# Reading a Helical Minibinder Interface on an ABM Domain

The target is an ABM domain-containing protein from Erythrobacteraceae, and the sequence shown may be only one domain of it.

Target sequence: MAIRVVYDMIAQDGQGQAFAAALADLASTIRALPGSDGVDILRKQDNADQFLFIENWPSDQAYADASQLVPKTAFAPLKPLLGGPPARSVYETL

The binder is a minibinder of 83 residues.

Starting binder sequence: GEEEEERIERLLEEVRREARRHRLSREELRELWLDLFDYIENAPPGVNAYLIFQLIINFMRALWRLARRRDRRRRDRRRRRRR

## The site

The binder meets the target through its helices 2 and 3 and the loop between them. On the target, the site combines helix residues (I30, Y63, S67, Q68, F75, K79), strand residues (Y7, E55, A87, R88) and loop residues, notably V70 to K72 and L82 to P86. It is therefore a mixed surface: greasy and aromatic patches, a flexible glycine-proline loop, and the positive charges of K79 and R88.

Structures and outcomes alike are computed here; no experiment has tested them. Each step makes one or more substitutions in the best design so far, called the reference, and is compared with it.

## The end of helix 3

Step 1 combines A49D, R61F and W64F. In silico, the triple variant's affinity declines relative to the reference, which stays as it was. In the reference, binder A49 packs against target K72, R61 against A87, and W64 against G84 and P85. The variant's predicted pose is too uncertain to show what replaces these contacts. One possible factor is that R61F gives up a positive charge and W64F a larger aromatic surface, but the three effects cannot be separated.

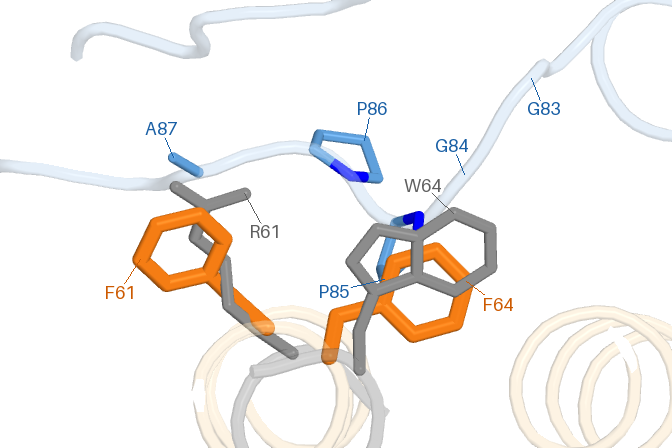
Binder substitutions W64F and R61F near target residues G83, G84, P85, P86 and A87, with old side chains in gray, new ones in orange and target residues in blue. Throughout, dashed lines are the polar contacts of just the one model drawn; only those that persist from model to model count as bonds in the text.

## Helix 3 beside Y7 and Y63

Step 2 combines Y50Q, Q54N, I57V and R61A. The set is worth a look, because it is predicted to leave binding about level with the reference, which is kept. Binder Y50 hydrogen-bonds to target Y7 and E55 and packs on a broad patch including Y63 and F75; Q50 keeps only the bond to Y7 and a smaller patch. N54 bonds to Y7, Y63 and R88, where Q54 bonds to Y63 alone. V57 loses contact with Y7, and A61 has little contact left. The gains and losses plausibly offset one another.

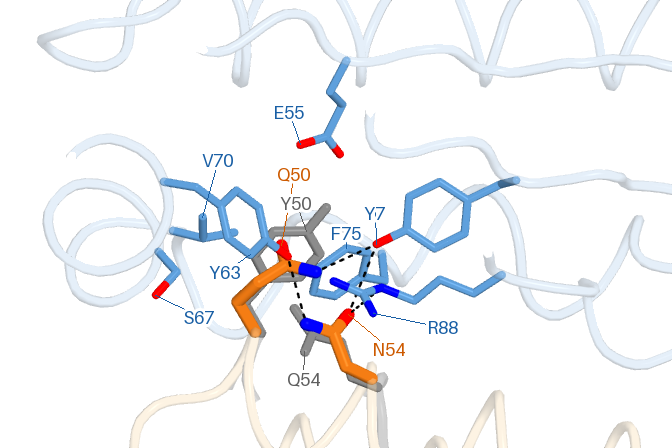
Binder substitutions Y50Q and Q54N near target residues Y7, E55, Y63, S67, V70, F75 and R88.

Step 3 tries Y50L alone. On this prediction, binding would be about the same, and the reference stays. Leucine cannot make the side-chain hydrogen bonds that Y50 makes to target Y7 and E55, though it can still offer an apolar surface. That may be why little changes, but the modelled contacts of L50 are not reliable enough to confirm it.

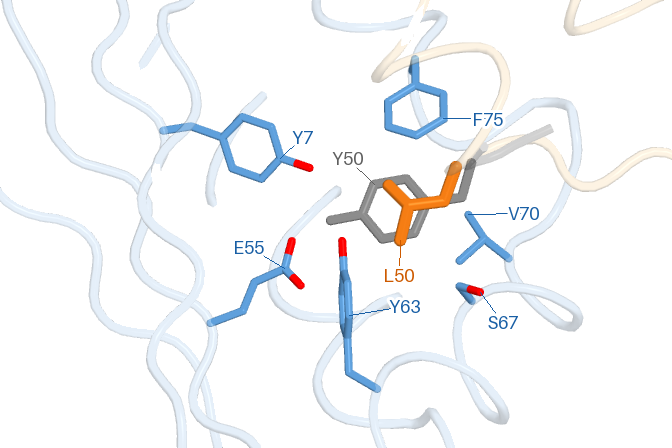
Binder substitution Y50L near target residues Y7, E55, Y63, S67, V70 and F75.

Step 4 tries Y50Q alone. Predicted binding of the target improves after this substitution, and the variant becomes the reference. Q50 hydrogen-bonds to target Y7 and Y63 and packs on S67 and V70, giving up the contacts with E55 and F75. Elsewhere, binder E41 gains a salt bridge with K79, and F53 packs on Y7. Glutamine is smaller than tyrosine yet, unlike leucine, still able to hydrogen-bond, which may suit this polar spot.

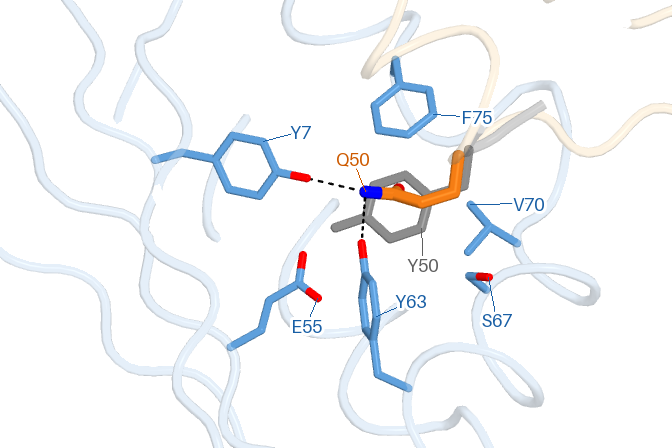
Binder substitution Y50Q near target residues Y7, E55, Y63, S67, V70 and F75.

Step 5 tries I57A. It is expected to weaken the complex with the target by a large margin, so the reference is unchanged. Binder I57 packs on target Y7, P86 and R88. Alanine has far less apolar side chain to offer these residues, a likely reason for the loss, although the variant's own pose is uncertain.

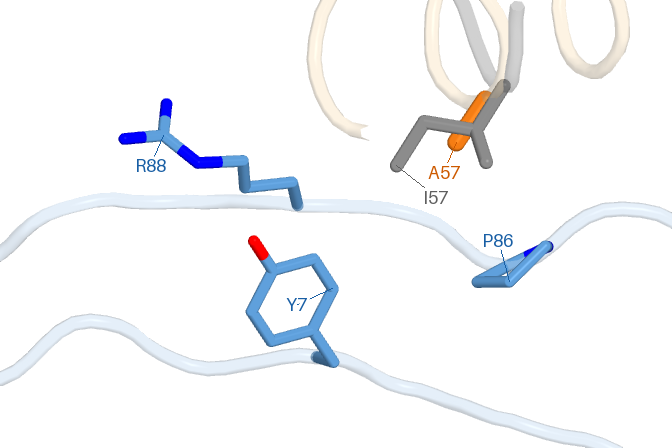
Binder substitution I57A near target residues Y7, P86 and R88.

## Helix 2 and the glycine-proline loop

Step 6 tries L34I. Basically, it pushes predicted binding upward, and the variant is the new reference. Both the old leucine and the new isoleucine pack on target K79, and no other contact is seen to change. The contacts do not explain the gain.

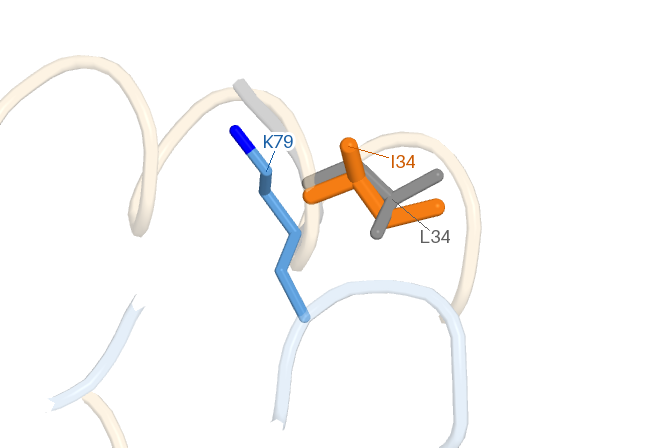
Binder substitution L34I near target residue K79.

Step 7 combines I40F, P44W and R61F. In silico, the variant's affinity falls far below that of the reference, which is retained. Binder I40 packs on target K72, P44 only grazes the same residue, and R61 packs on P85, P86 and A87. All three replacements are bulky aromatics, and crowding is a reasonable suspicion. With no dependable pose for the variant, neither the cause nor the culprit can be fixed.

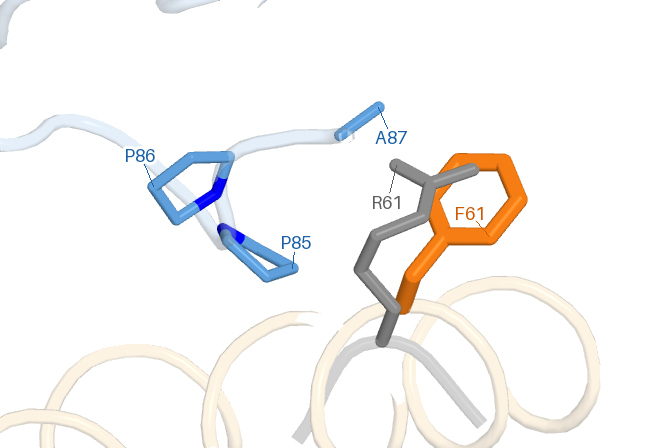
Binder substitution R61F near target residues P85, P86 and A87.

Step 8 tries W33L. It is worth a look, because it is predicted to improve binding, and the variant becomes the reference. Binder W33 packs on target L82, G84, P85 and P86; L33 keeps all but P86. Nearby, R30 now packs on G83 and the R61 side chain hydrogen-bonds to the backbone of P85, while F37 loses its contact with F75. Leucine is smaller but still apolar, so it may fit this loop with less crowding.

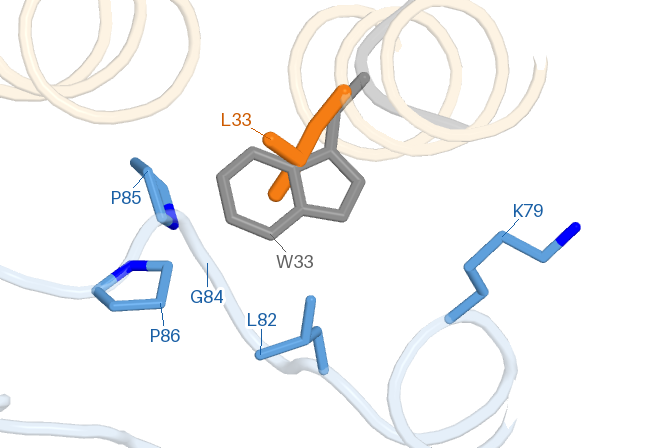
Binder substitution W33L near target residues K79, L82, G84, P85 and P86.

## The V70–K72 loop and the middle of helix 3

Step 9 combines R20L, D35R and A49I. On this prediction, the set would make binding stronger, and it is carried forward as the reference. Binder positions 20 and 35 have no steady contact with the target before or after. At position 49, alanine packs only on target K72, whereas isoleucine reaches V70, P71, K72 and F75. The larger apolar side chain is a plausible contributor, but no variant isolates it from the other two.

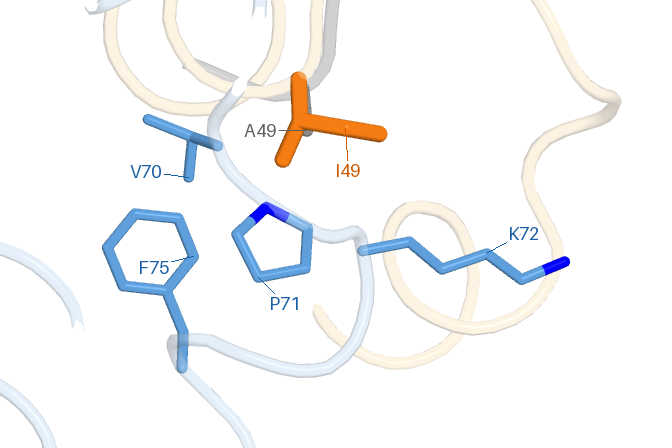
Binder substitution A49I near target residues V70, P71, K72 and F75.

Step 10 returns to I57A, now in the changed background. Predicted binding of the target deteriorates severely, and the reference stays. Binder I57 here packs on target Y7 and P86. The shorter alanine again probably leaves this apolar contact unfilled, though its modelled placement is not clear.

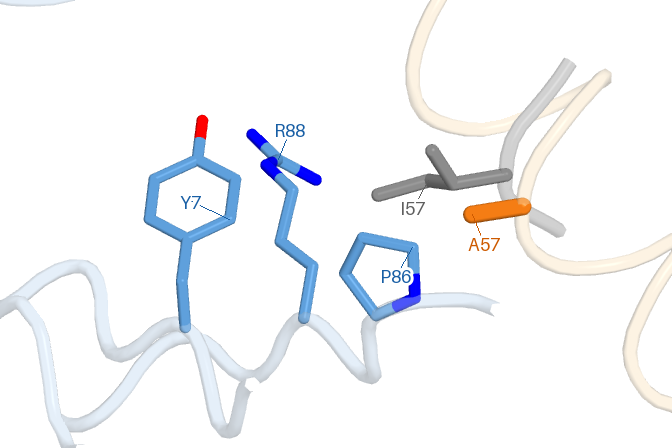
Binder substitution I57A, in the later background, near target residues Y7, P86 and R88.

Step 11 combines E41F, F53P and Q54V. The set is expected to weaken the complex with the target greatly, and the reference is kept. Binder E41 packs on target A76 and forms a salt bridge with K79; F53 packs on Y7 and F75; Q54 hydrogen-bonds to Y63 and packs on R88. Proline is a poor fit within a helix, so F53P may disturb helix 3 itself, but the three substitutions are not tested apart.

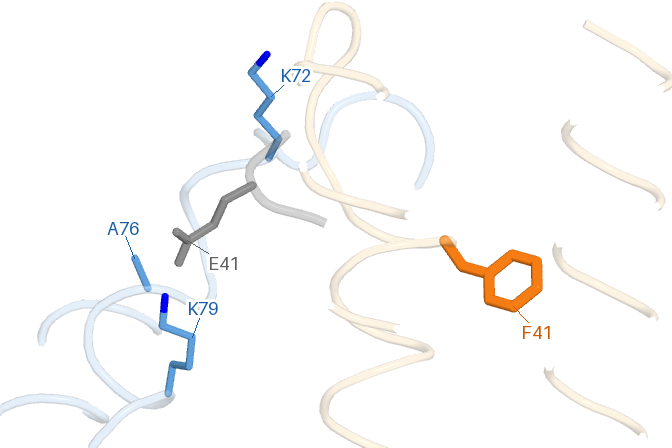
Binder substitution E41F, laid onto the earlier design's pose, near target residues K72, A76 and K79.

## Helix 2, its following loop and the apolar contacts

Step 12 combines R30Y, I34M and M60N. Basically, the set pushes predicted binding sharply downward, so the reference does not change. Binder R30 packs on target Q12 and G83, I34 on K79, and M60 on P85. Asparagine is a polar replacement for an apolar side chain facing a proline, which may contribute. The shares of the three remain unknown, and the variant's contacts cannot be read with confidence.

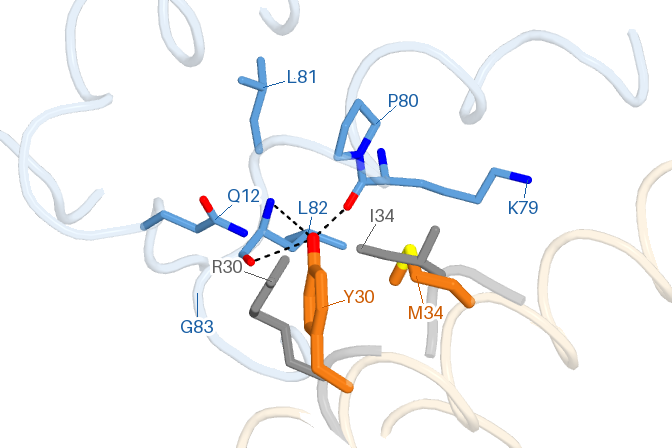
Binder substitutions R30Y and I34M near target residues Q12, K79, P80, L81, L82 and G83.

Step 13 tries A43Y. In silico, the variant's affinity drops far below the reference, which is retained. The hydrogen bond from the backbone of binder residue 43 to target K72 survives. What disappears lies elsewhere: R30's contact with Q12, L33's with G84 and I40's with K72. Tyrosine is much larger than alanine, and its bulk may shift the binder enough to cost these neighbours.

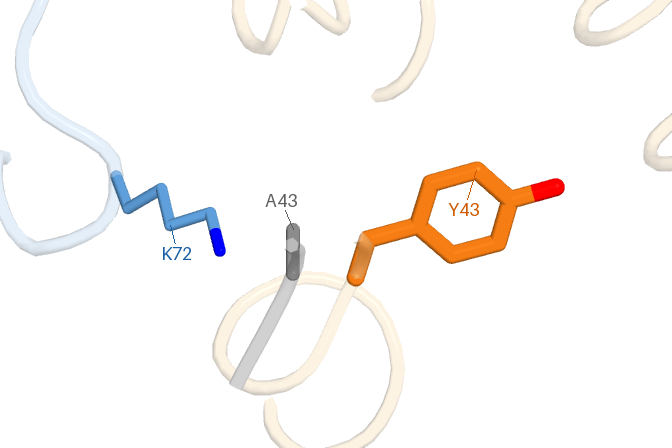
Binder substitution A43Y near target residue K72.

Step 14 combines R30K, F37A and F53R. The set is worth a look, because it is predicted to impair binding heavily, leaving the reference in place. Binder F37 packs on target F75, K79 and L82, F53 on Y7 and F75, and R30 on Q12 and G83. R30K keeps the positive charge, while the other two substitutions remove aromatic rings beside F75. That loss is the likelier cause, though the group is never split.

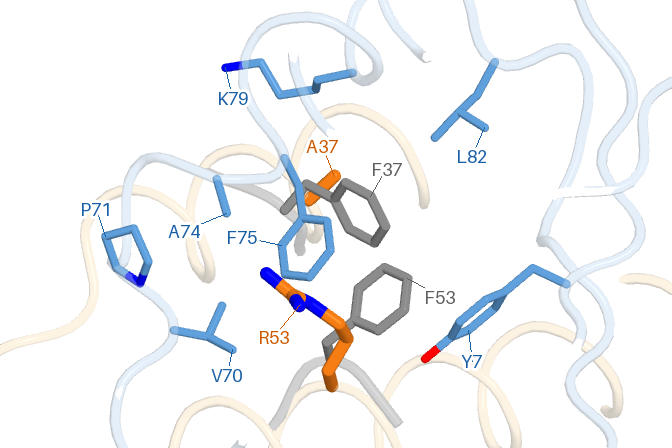
Binder substitutions F53R and F37A, laid onto the earlier design's pose, near target residues Y7, V70, P71, A74, F75, K79 and L82.

## Away from the contact surface, then along P85 to R88

Step 15 combines E2R, R16Y and L63A. On this prediction, binding would be stronger, and the variant becomes the reference. None of the three positions has a steady target contact before or after. The only recorded changes are losses: binder E41 no longer packs on target A76, nor R61 on P86. The contacts therefore leave the gain unexplained.

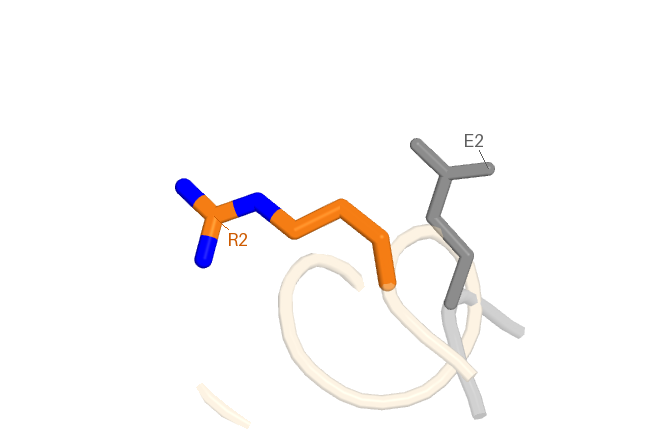
Binder substitution E2R, with no target residue close enough to be drawn.

Step 16 combines E41T, Q54N, N58D and R61T. Predicted binding of the target improves after these substitutions, and the variant is the new reference. T41 exchanges E41's salt bridge with target K79 for a backbone hydrogen bond to K72. N54 hydrogen-bonds to Y7 as well as Y63, and D58 forms a new salt bridge with R88. The T61 side chain hydrogen-bonds to the backbone of P86, where R61 bonds to that of P85. Binder F37 regains F75, while D38 loses its salt bridge with K79 and Q50 its bond to Y63. Pairing a negative D58 with the positive R88 is sensible chemistry, but the credit belongs to the group.

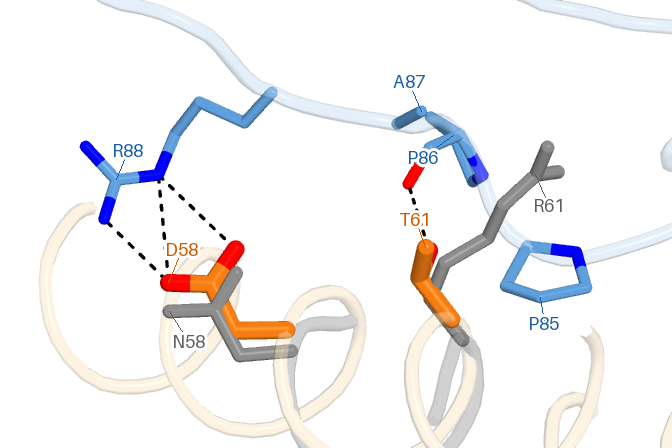
Binder substitutions R61T and N58D near target residues P85, P86, A87 and R88.

Step 17 tries M60A. It is expected to weaken the complex with the target greatly, and the reference stands. Binder M60 packs on target P85. Alanine's much shorter side chain probably cannot supply the same apolar contact, although the variant's pose is unclear.

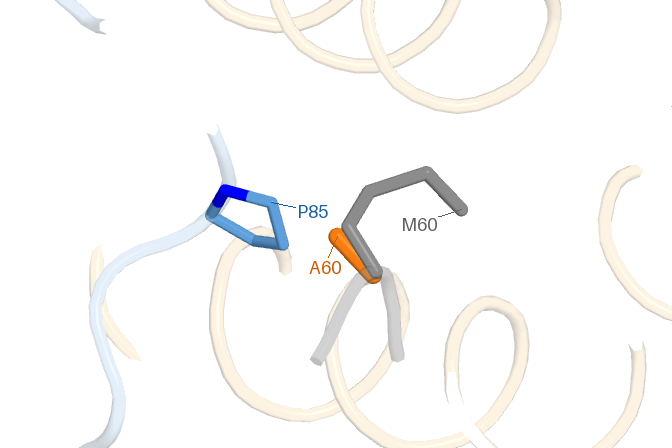
Binder substitution M60A near target residue P85.

The overall best is thus the variant from step 16, predicted to bind far better than the starting design.

Final binder sequence: GREEEERIERLLEEVYREALRHRLSREELRELLIRLFDYITNAPPGVNIQLIFNLIIDFMTAAWRLARRRDRRRRDRRRRRRR

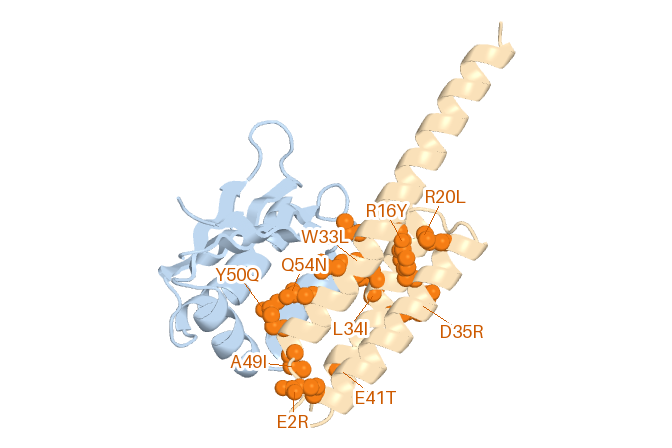
The whole final complex, with the target in pale blue, the binder in pale orange and the side chains that differ from the start as orange spheres.

## What this target wants from a binder

The predictions favor an apolar core on the binder's helix 3. Position 57 is the clearest case: isoleucine meets target Y7 and P86, and alanine is heavily penalized in two backgrounds. Valine appears there only in a group that comes out level. Position 60 wants a side chain of methionine's length against P85, since alanine alone costs a great deal.

On helix 2, leucine is favored over tryptophan at position 33, beside the glycine-proline loop, and isoleucine over leucine at 34, for reasons the contacts do not show. Position 43, in the loop facing K72, should stay small. At position 50, near Y7, glutamine is favored, with tyrosine and leucine about equal behind it.

Other lessons are tentative because the substitutions came together. Isoleucine at 49 looks suited to the V70–K72 loop, and aspartate there belongs to a losing group. Phenylalanines at 37 and 53 seem worth keeping beside F75. Aspartate at 58 offers R88 an opposite charge, and threonine at 61 fits a winning group, while phenylalanine at 61 appears in two losing ones.

What to avoid, on these predictions, is trimming the apolar contacts at 57 and 60 or adding bulk at 43; proline within helix 3 is also a doubtful choice.